# Mutating a Minibinder Against Dihydrofolate Reductase

The target was dihydrofolate reductase from a Gammaproteobacteria bacterium.

Target sequence: MEIILIAAVDKNLAIGKNGQIPWKIKEDLKFFKEKTEGTSIIMGRSTFDSIGRPLPNRKNIVMTRSPRNRKGVIEVGSREEALKEASQFSKDINVIGGEYIYKEFLPLASKLLITEIDLIVESADAHFPIWDESSWVEKSRIRSSENSIEFSFVEYVKL

Starting binder sequence: ESESERRFDELWDDVERRLRRAERRARRAARRGGRRGRRRARRYRRRARILRRLLFFLQPAYGDIPESMLEEIQEELNRLD

In silico complex, binder last:
Amino acid sequence: MEIILIAAVDKNLAIGKNGQIPWKIKEDLKFFKEKTEGTSIIMGRSTFDSIGRPLPNRKNIVMTRSPRNRKGVIEVGSREEALKEASQFSKDINVIGGEYIYKEFLPLASKLLITEIDLIVESADAHFPIWDESSWVEKSRIRSSENSIEFSFVEYVKL
Amino acid sequence: ESESERRFDELWDDVERRLRRAERRARRAARRGGRRGRRRARRYRRRARILRRLLFFLQPAYGDIPESMLEEIQEELNRLD
């Protein structure tokens, strides 16, 4: 079992503004699909409510204290329940957000797949948690650009 | 693969065009004002909200839109007409 946090962030670790993703980078959409398809994905209730539908070809696990029998997802009330459900489906477990859920799983994660986008989003209201650089090493960095936006796919692994 | 990406791109572009149009129409109706203008503005703002939600789904679902979901999304778009 490997717990992976996957996120796209701006220079200040912003992941969203007003419940929306503030950029459109097709290469990152392809990367997200490639890394998460066929795996269990863990998300918070607000992230699922924003998506509105389960993501196809993945086991969708939604953390909520107020289950509503949402179609196509497994609703769980704790991190421990989420991992139990997730490990039954896949070895790789992808945590896809939002901010609170990233914070909950960061202590247990062994890998971060971060798309670092060379932008600053003004007045962002959701951020990826700051991680301890002394506990993580950058394993790889692949630089790219799309529509004049510079970005990198970065893999961090836990020491 | 490339055909799925083309279908995705076409759907995305259509939703974005519809969103921009709804936003422009909402602002135009609000500027005209009155009861009729406020009613039209609310209608277009509701349409814009639905379209924004569709865009939010399309990002993480890139390339993985089964035919049944395409039909559901198309029905939602048709209801906005």

All structures and effects on binding were computed rather than measured, and reflect how favorably a structure prediction model judged each interface.

## The binder's helices and loop

Round 1 combined Glu5Phe, Phe57Trp and Glu72Asp, in binder helices 1, 2 and 3 respectively, and predicted affinity was lower. Neither the starting design nor the variant could be placed reliably on the target, so no contact explained the difference. The starting design remained the parent sequence.

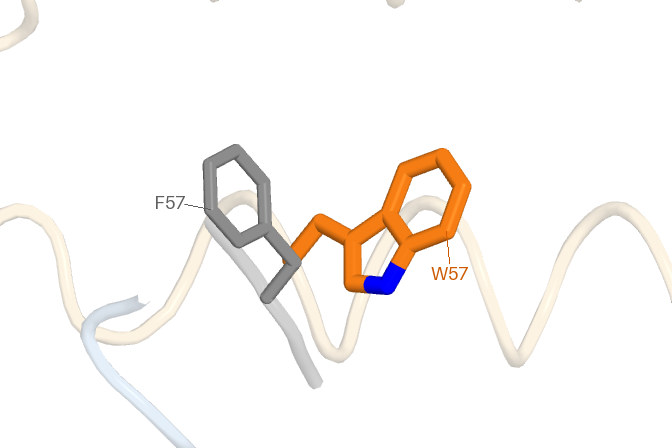
Phe57Trp, with the old binder overlaid on the new pose, the old side chain gray and the new orange; target residues, blue in the close-ups, are too distant to appear. Only one of the repeated predictions is pictured each time, with dashes for its possible hydrogen bonds; the discussion ignores those that don't recur across predictions.

In round 2, Asp64Pro in the loop and Leu77Ala in helix 3 were predicted to be deleterious. They stiffened the backbone and trimmed a hydrophobic side chain, but the binding mode stayed uncertain.

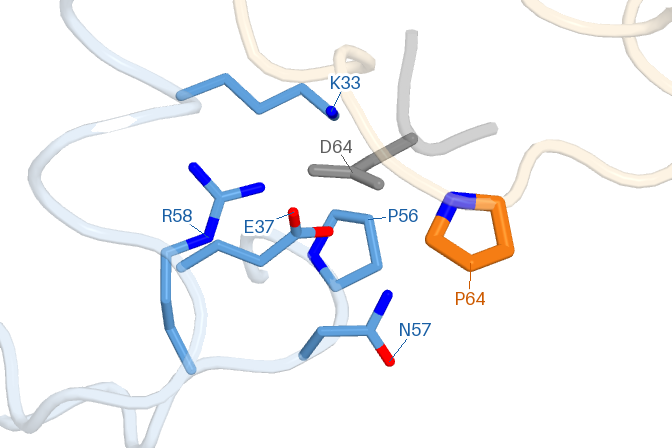
Asp64Pro with target Lys33, Glu37 and Asn57.

Round 3 brought Trp12Gln in helix 1 and Phe56Thr and Gln59Phe in helix 2, for a predicted loss. Two aromatic side chains became polar and a polar one became aromatic, with no dependable pose resulting.

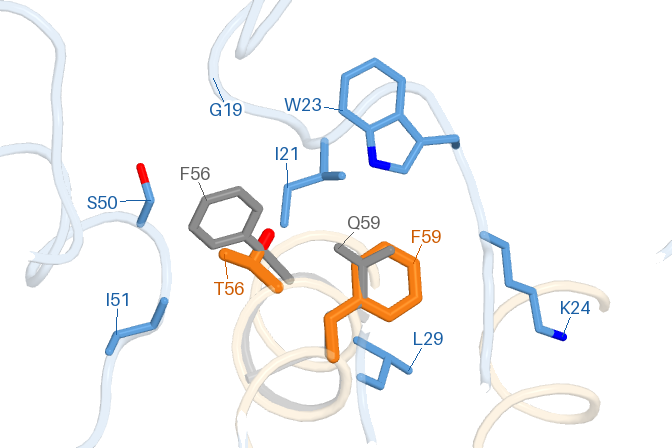
Phe56Thr and Gln59Phe with target Ile21, Leu29 and Ile51.

Arg53Pro in helix 2 and Tyr62Phe in the loop made round 4 inferior by the score. Removing a positive charge and a hydroxyl left the binder's position unresolved.

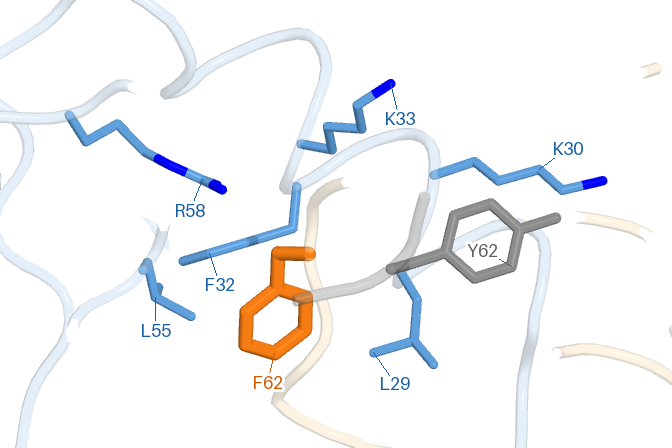
Tyr62Phe with target Leu29, Lys30, Phe32 and Lys33.

Round 5 paired Glu5Gln with Gln59Glu and was predicted to be damaging. A negative charge moved from helix 1 to helix 2, again without yielding interpretable contacts.

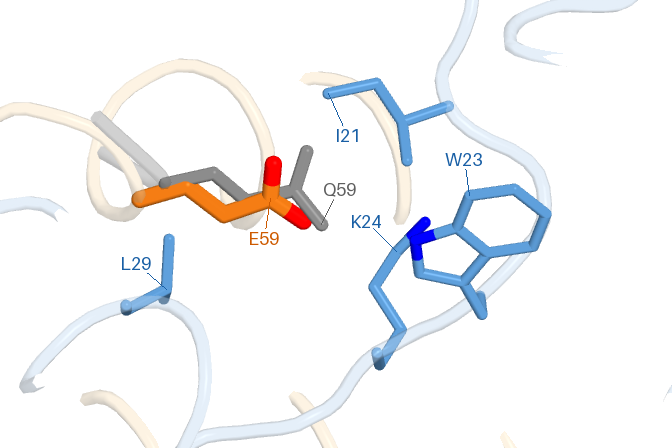
Gln59Glu with target Ile21, Trp23, Lys24 and Leu29.

Leu54Asp and Ala61Ile, both in helix 2, were predicted to be roughly neutral in round 6 and were not retained. With neither design convincingly docked, this said little about what these positions tolerate.

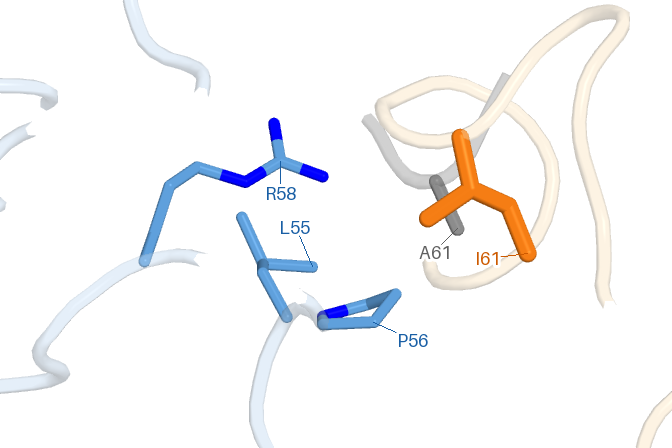
Ala61Ile with target Leu55, Pro56 and Arg58.

For round 7, Trp12Glu, Leu54Asp and the loop mutation Pro66Asn gave lower predicted affinity. Acids replaced hydrophobic side chains in helices 1 and 2, and no clear interface emerged.

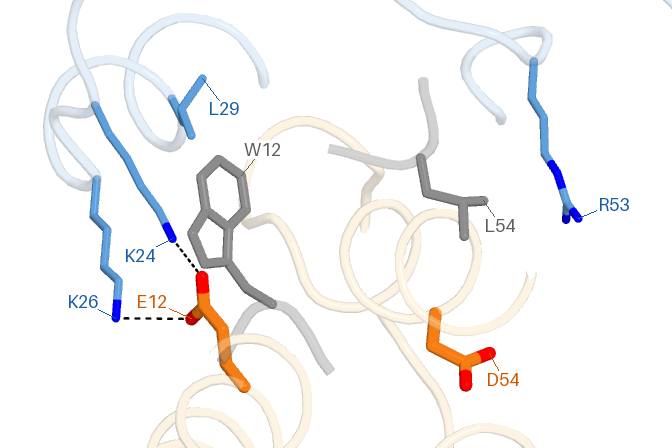
Trp12Glu and Leu54Asp with target Lys24, Lys26, Leu29 and Arg53.

Round 8 tried Phe8Tyr in helix 1 with Tyr62Ile in the loop, a predicted loss. Docking remained too uncertain to supply a reason, and the parent sequence was still the starting design.

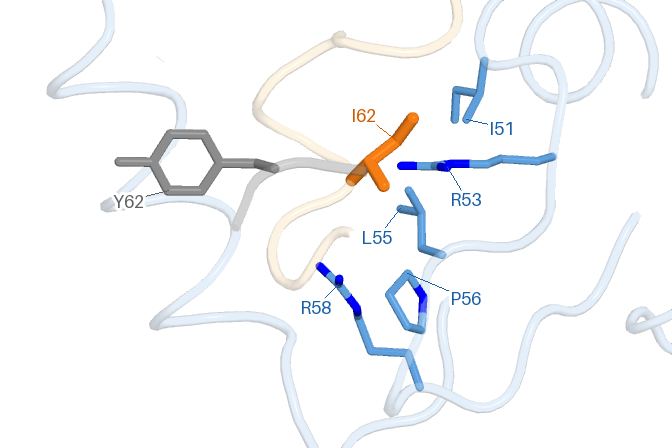
Tyr62Ile with target Ile51, Leu55 and Pro56, the old binder overlaid on the new pose.

## The end of helix 2 and the target's Leu29–Lys33 surface

In round 9, Pro60Leu and Tyr62Phe produced a large predicted gain and became part of the parent sequence. The binder now adopted a well-defined pose. Leu60, near the end of helix 2, rested against the target's Phe32 and Leu55. Phe62, in the loop, lay along a target helix, touching Lys26, Leu29, Lys30 and Lys33.

Leucine suits a hydrophobic patch and, unlike proline, can donate a helical backbone hydrogen bond. A phenyl ring can pack against both leucine and the aliphatic stems of lysines. Tyr62Phe had not helped alongside Arg53Pro in round 4, suggesting that Leu60 mattered, although neither mutation was tested alone.

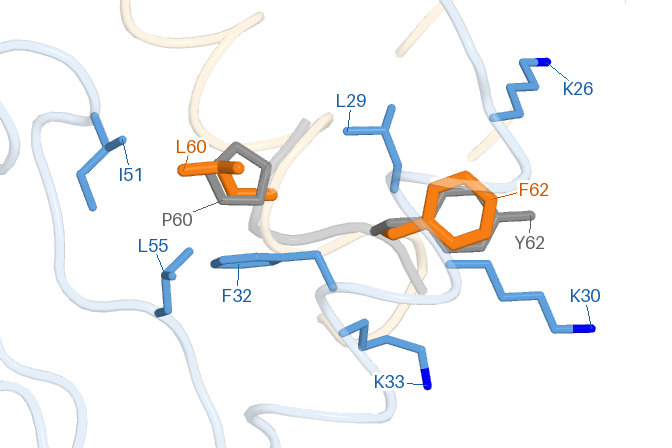
Pro60Leu and Tyr62Phe with target Leu29, Phe32, Lys33 and Leu55.

Round 10 made three helix 2 mutations, Phe57Arg, Gln59Phe and Leu60Phe, and predicted affinity was much lower. Phe57 had covered the target's Ile51, Arg53, Leu55 and Pro56, whereas arginine reached only Ile51. Phe59 kept the contact with target Leu29 and added Ile21, while Phe60 kept Phe32 but exchanged Leu55 for Ile51.

The pose shifted. Binder Asp9 and Asp13 formed new salt bridges to target lysines, but binder Trp12 left target Leu29, and binder Glu16 lost its bridge to target Lys24. The new ion pairs apparently could not compensate for the disturbed packing.

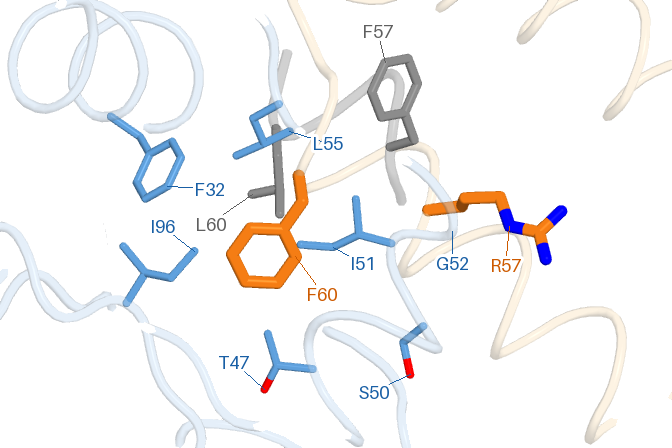
Leu60Phe and Phe57Arg with target Phe32, Ile51 and Leu55.

Leu19Met in helix 1, Phe57Val and Phe62Met were predicted to be severely damaging in round 11. The binder no longer had a reliable pose. Leu19 had only grazed target Gln20, so the likelier cause was the loss of both broadly packed rings, one to a short branched side chain and the other to a flexible one.

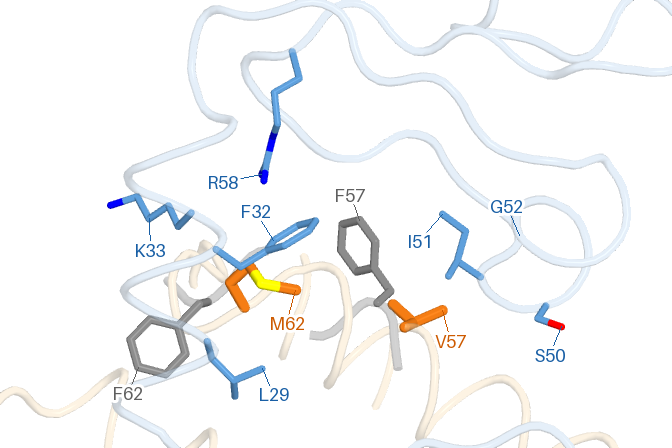
Phe62Met and Phe57Val with target Leu29, Phe32, Lys33 and Ile51.

The conservative mutations of round 12, Phe57Tyr and Leu60Ile, gave a large predicted loss. Tyr57 retained target Ile51, Arg53 and Leu55 and hydrogen bonded to the backbone of Pro54, but no longer touched Pro56. Ile60 met the same partners as leucine. Elsewhere, binder Asp9 gained a salt bridge to target Lys26, while binder Phe62 lost target Lys33 and binder Arg53 traded packing for a hydrogen bond.

These modest rearrangements did not readily explain so large a loss. The added hydroxyl, or the poorer fit of a β-branched residue in a helix, may have contributed.

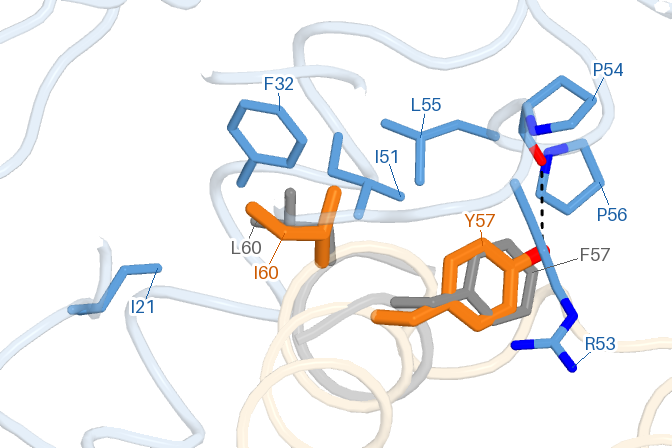
Phe57Tyr and Leu60Ile with target Phe32, Pro54, Leu55 and Pro56.

## Helix 2 and the target's Gln20 and Ser50 region

Round 13 combined Arg53Pro, Phe56Met and Arg79Ala and was predicted to be beneficial, so all three entered the parent sequence. Binder Arg53 had packed against target Ser50, Ile51 and Gly52, whereas proline only brushed these residues and Asp49. Met56 preserved phenylalanine's contacts with target Ile21, Ser50 and Ile51 and extended to Gln20. Position 79, in helix 3, made no persistent contact before or after.

Flexible methionine may have followed this surface better than a rigid ring, and removing two arginines may have eased repulsion from a basic face of the target. Neither effect was isolated.

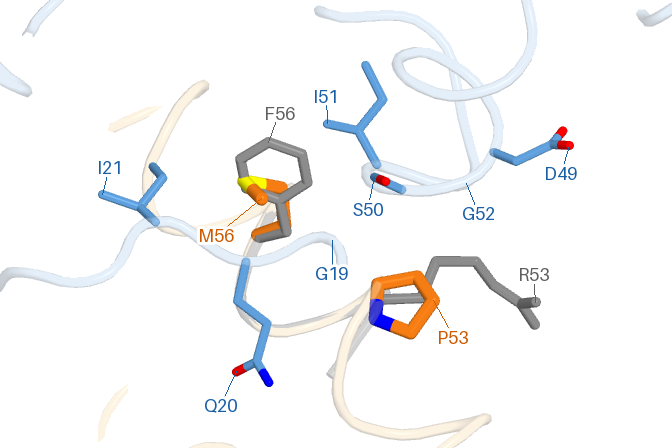
Phe56Met and Arg53Pro with target Gln20, Ile21, Ser50 and Ile51.

## The binder loop and the target's Lys33 region

With Leu60Phe, Phe62Leu and Asp64Asn, round 14 was far inferior by the score. Phe60 added target Ile21 to the partners of leucine, but Leu62 held only target Leu29 and Lys30, giving up Lys26 and Lys33. Asp64 had touched target Lys33 and hydrogen bonded to Asn57, while sitting unfavorably near Glu37. Asn64 instead hydrogen bonded to Glu37. Any relief from repulsion seemed to be outweighed by reduced coverage at position 62, crowding at position 60, or both.

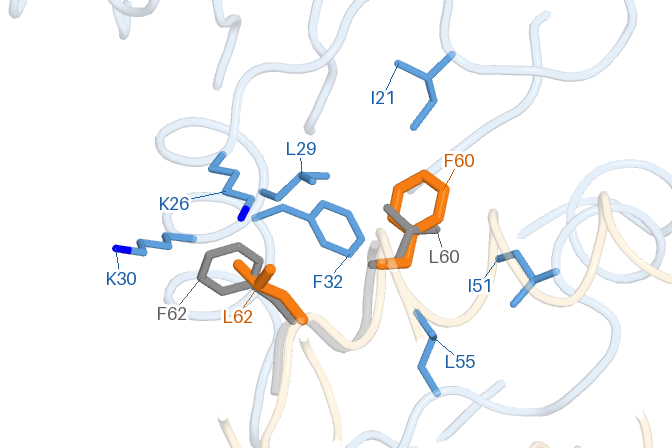
Leu60Phe and Phe62Leu with target Lys26, Leu29, Lys30 and Phe32.

Round 15 introduced Glu23Thr in helix 1, Gln59Ile and Phe62Glu, and was predicted to be strongly deleterious. Thr23 lost a marginal contact with target Gln20, Ile59 still packed against target Leu29, and binder Trp12 moved from target Lys26 to Lys24. Glu62, like leucine before it, reached only target Leu29 and Lys30. It formed no salt bridge despite the surrounding lysines, suggesting that this site favored a broad nonpolar surface over a complementary charge.

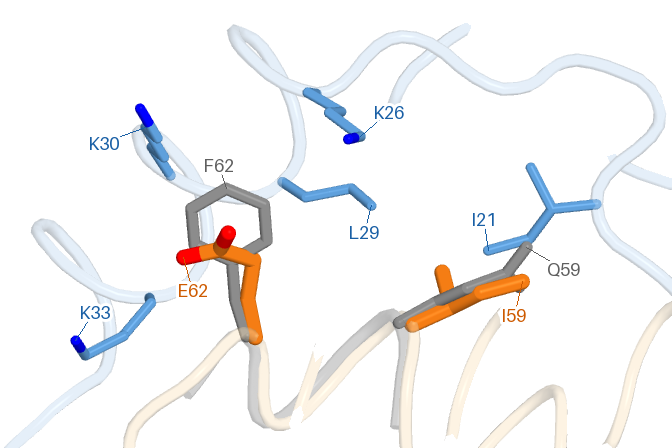
Phe62Glu and Gln59Ile with target Lys26, Leu29, Lys30 and Lys33.

In round 16, Glu3Pro and Asp64Pro were predicted to be advantageous, and both were kept. Position 3, at the start of helix 1, had no lasting target contact in either form. Pro64 gave up the hydrogen bond to target Asn57 and only skimmed Lys33, but it removed the negative charge beside Glu37. Binder Phe62 also gained a backbone hydrogen bond to target Lys33.

Proline may have held the loop in a suitable shape, though a contribution from Glu3Pro could not be excluded. Asp64Pro had been part of a predicted loss in round 2, so its value may have depended on its partner mutation or on an established interface.

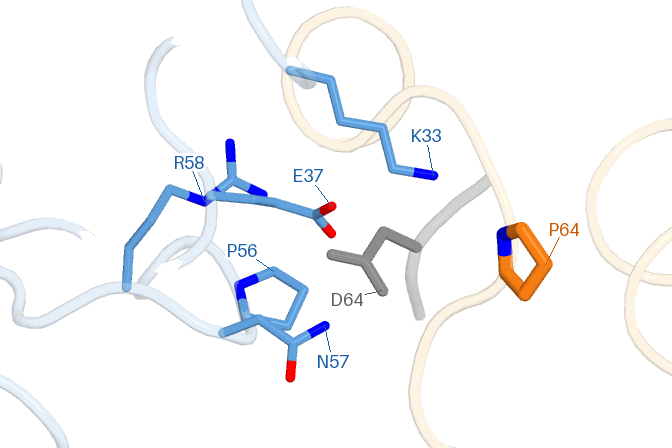
Asp64Pro with target Lys33, Glu37, Pro56 and Asn57.

## The whole interface

The round 16 design was the best overall, with a confidently modelled interface and a predicted affinity far higher than that of the start. It carried Glu3Pro, Arg53Pro, Phe56Met, Pro60Leu, Tyr62Phe, Asp64Pro and Arg79Ala.

Final binder sequence: ESPSERRFDELWDDVERRLRRAERRARRAARRGGRRGRRRARRYRRRARILRPLLMFLQLAFGPIPESMLEEIQEELNALD

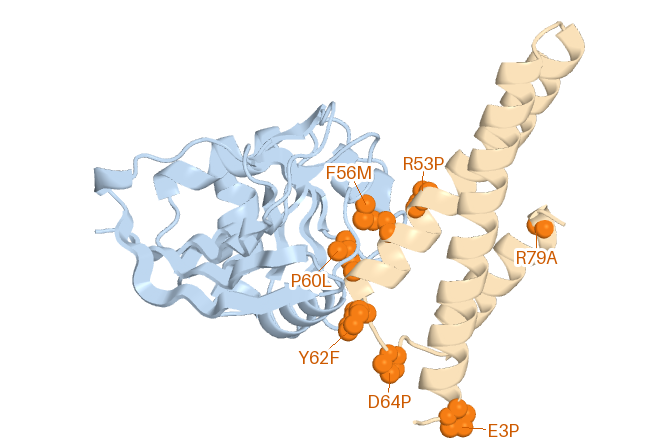
The final complex, with the target pale blue, the binder pale orange and side chains that differ from the start as orange spheres.

The predictions favored a hydrophobic center built from binder helix 2 and the following loop. They preferred phenylalanine at 57 against target Arg53, Leu55 and Pro56, leucine at 60 against target Phe32 and Leu55, and phenylalanine at 62 along the target's lysine-rich helix. Flexible methionine at 56 suited target Gln20, Ile21, Ser50 and Ile51, and uncharged proline at 64 suited the loop near target Glu37.

Around this center, binder Trp12 and Gln59 covered target Leu29, while binder Arg52, Pro66 and Ile73 met target Gln20, Pro56 and Arg53 respectively. The binder's Glu16 and Glu76 formed salt bridges with target Lys24 and Arg53.

Although mutations were always tested in groups, the predictions argued against smaller, charged or hydroxylated replacements for Phe57 and Phe62, against aromatic or β-branched residues at 60, and against trading central packing for extra polar contacts.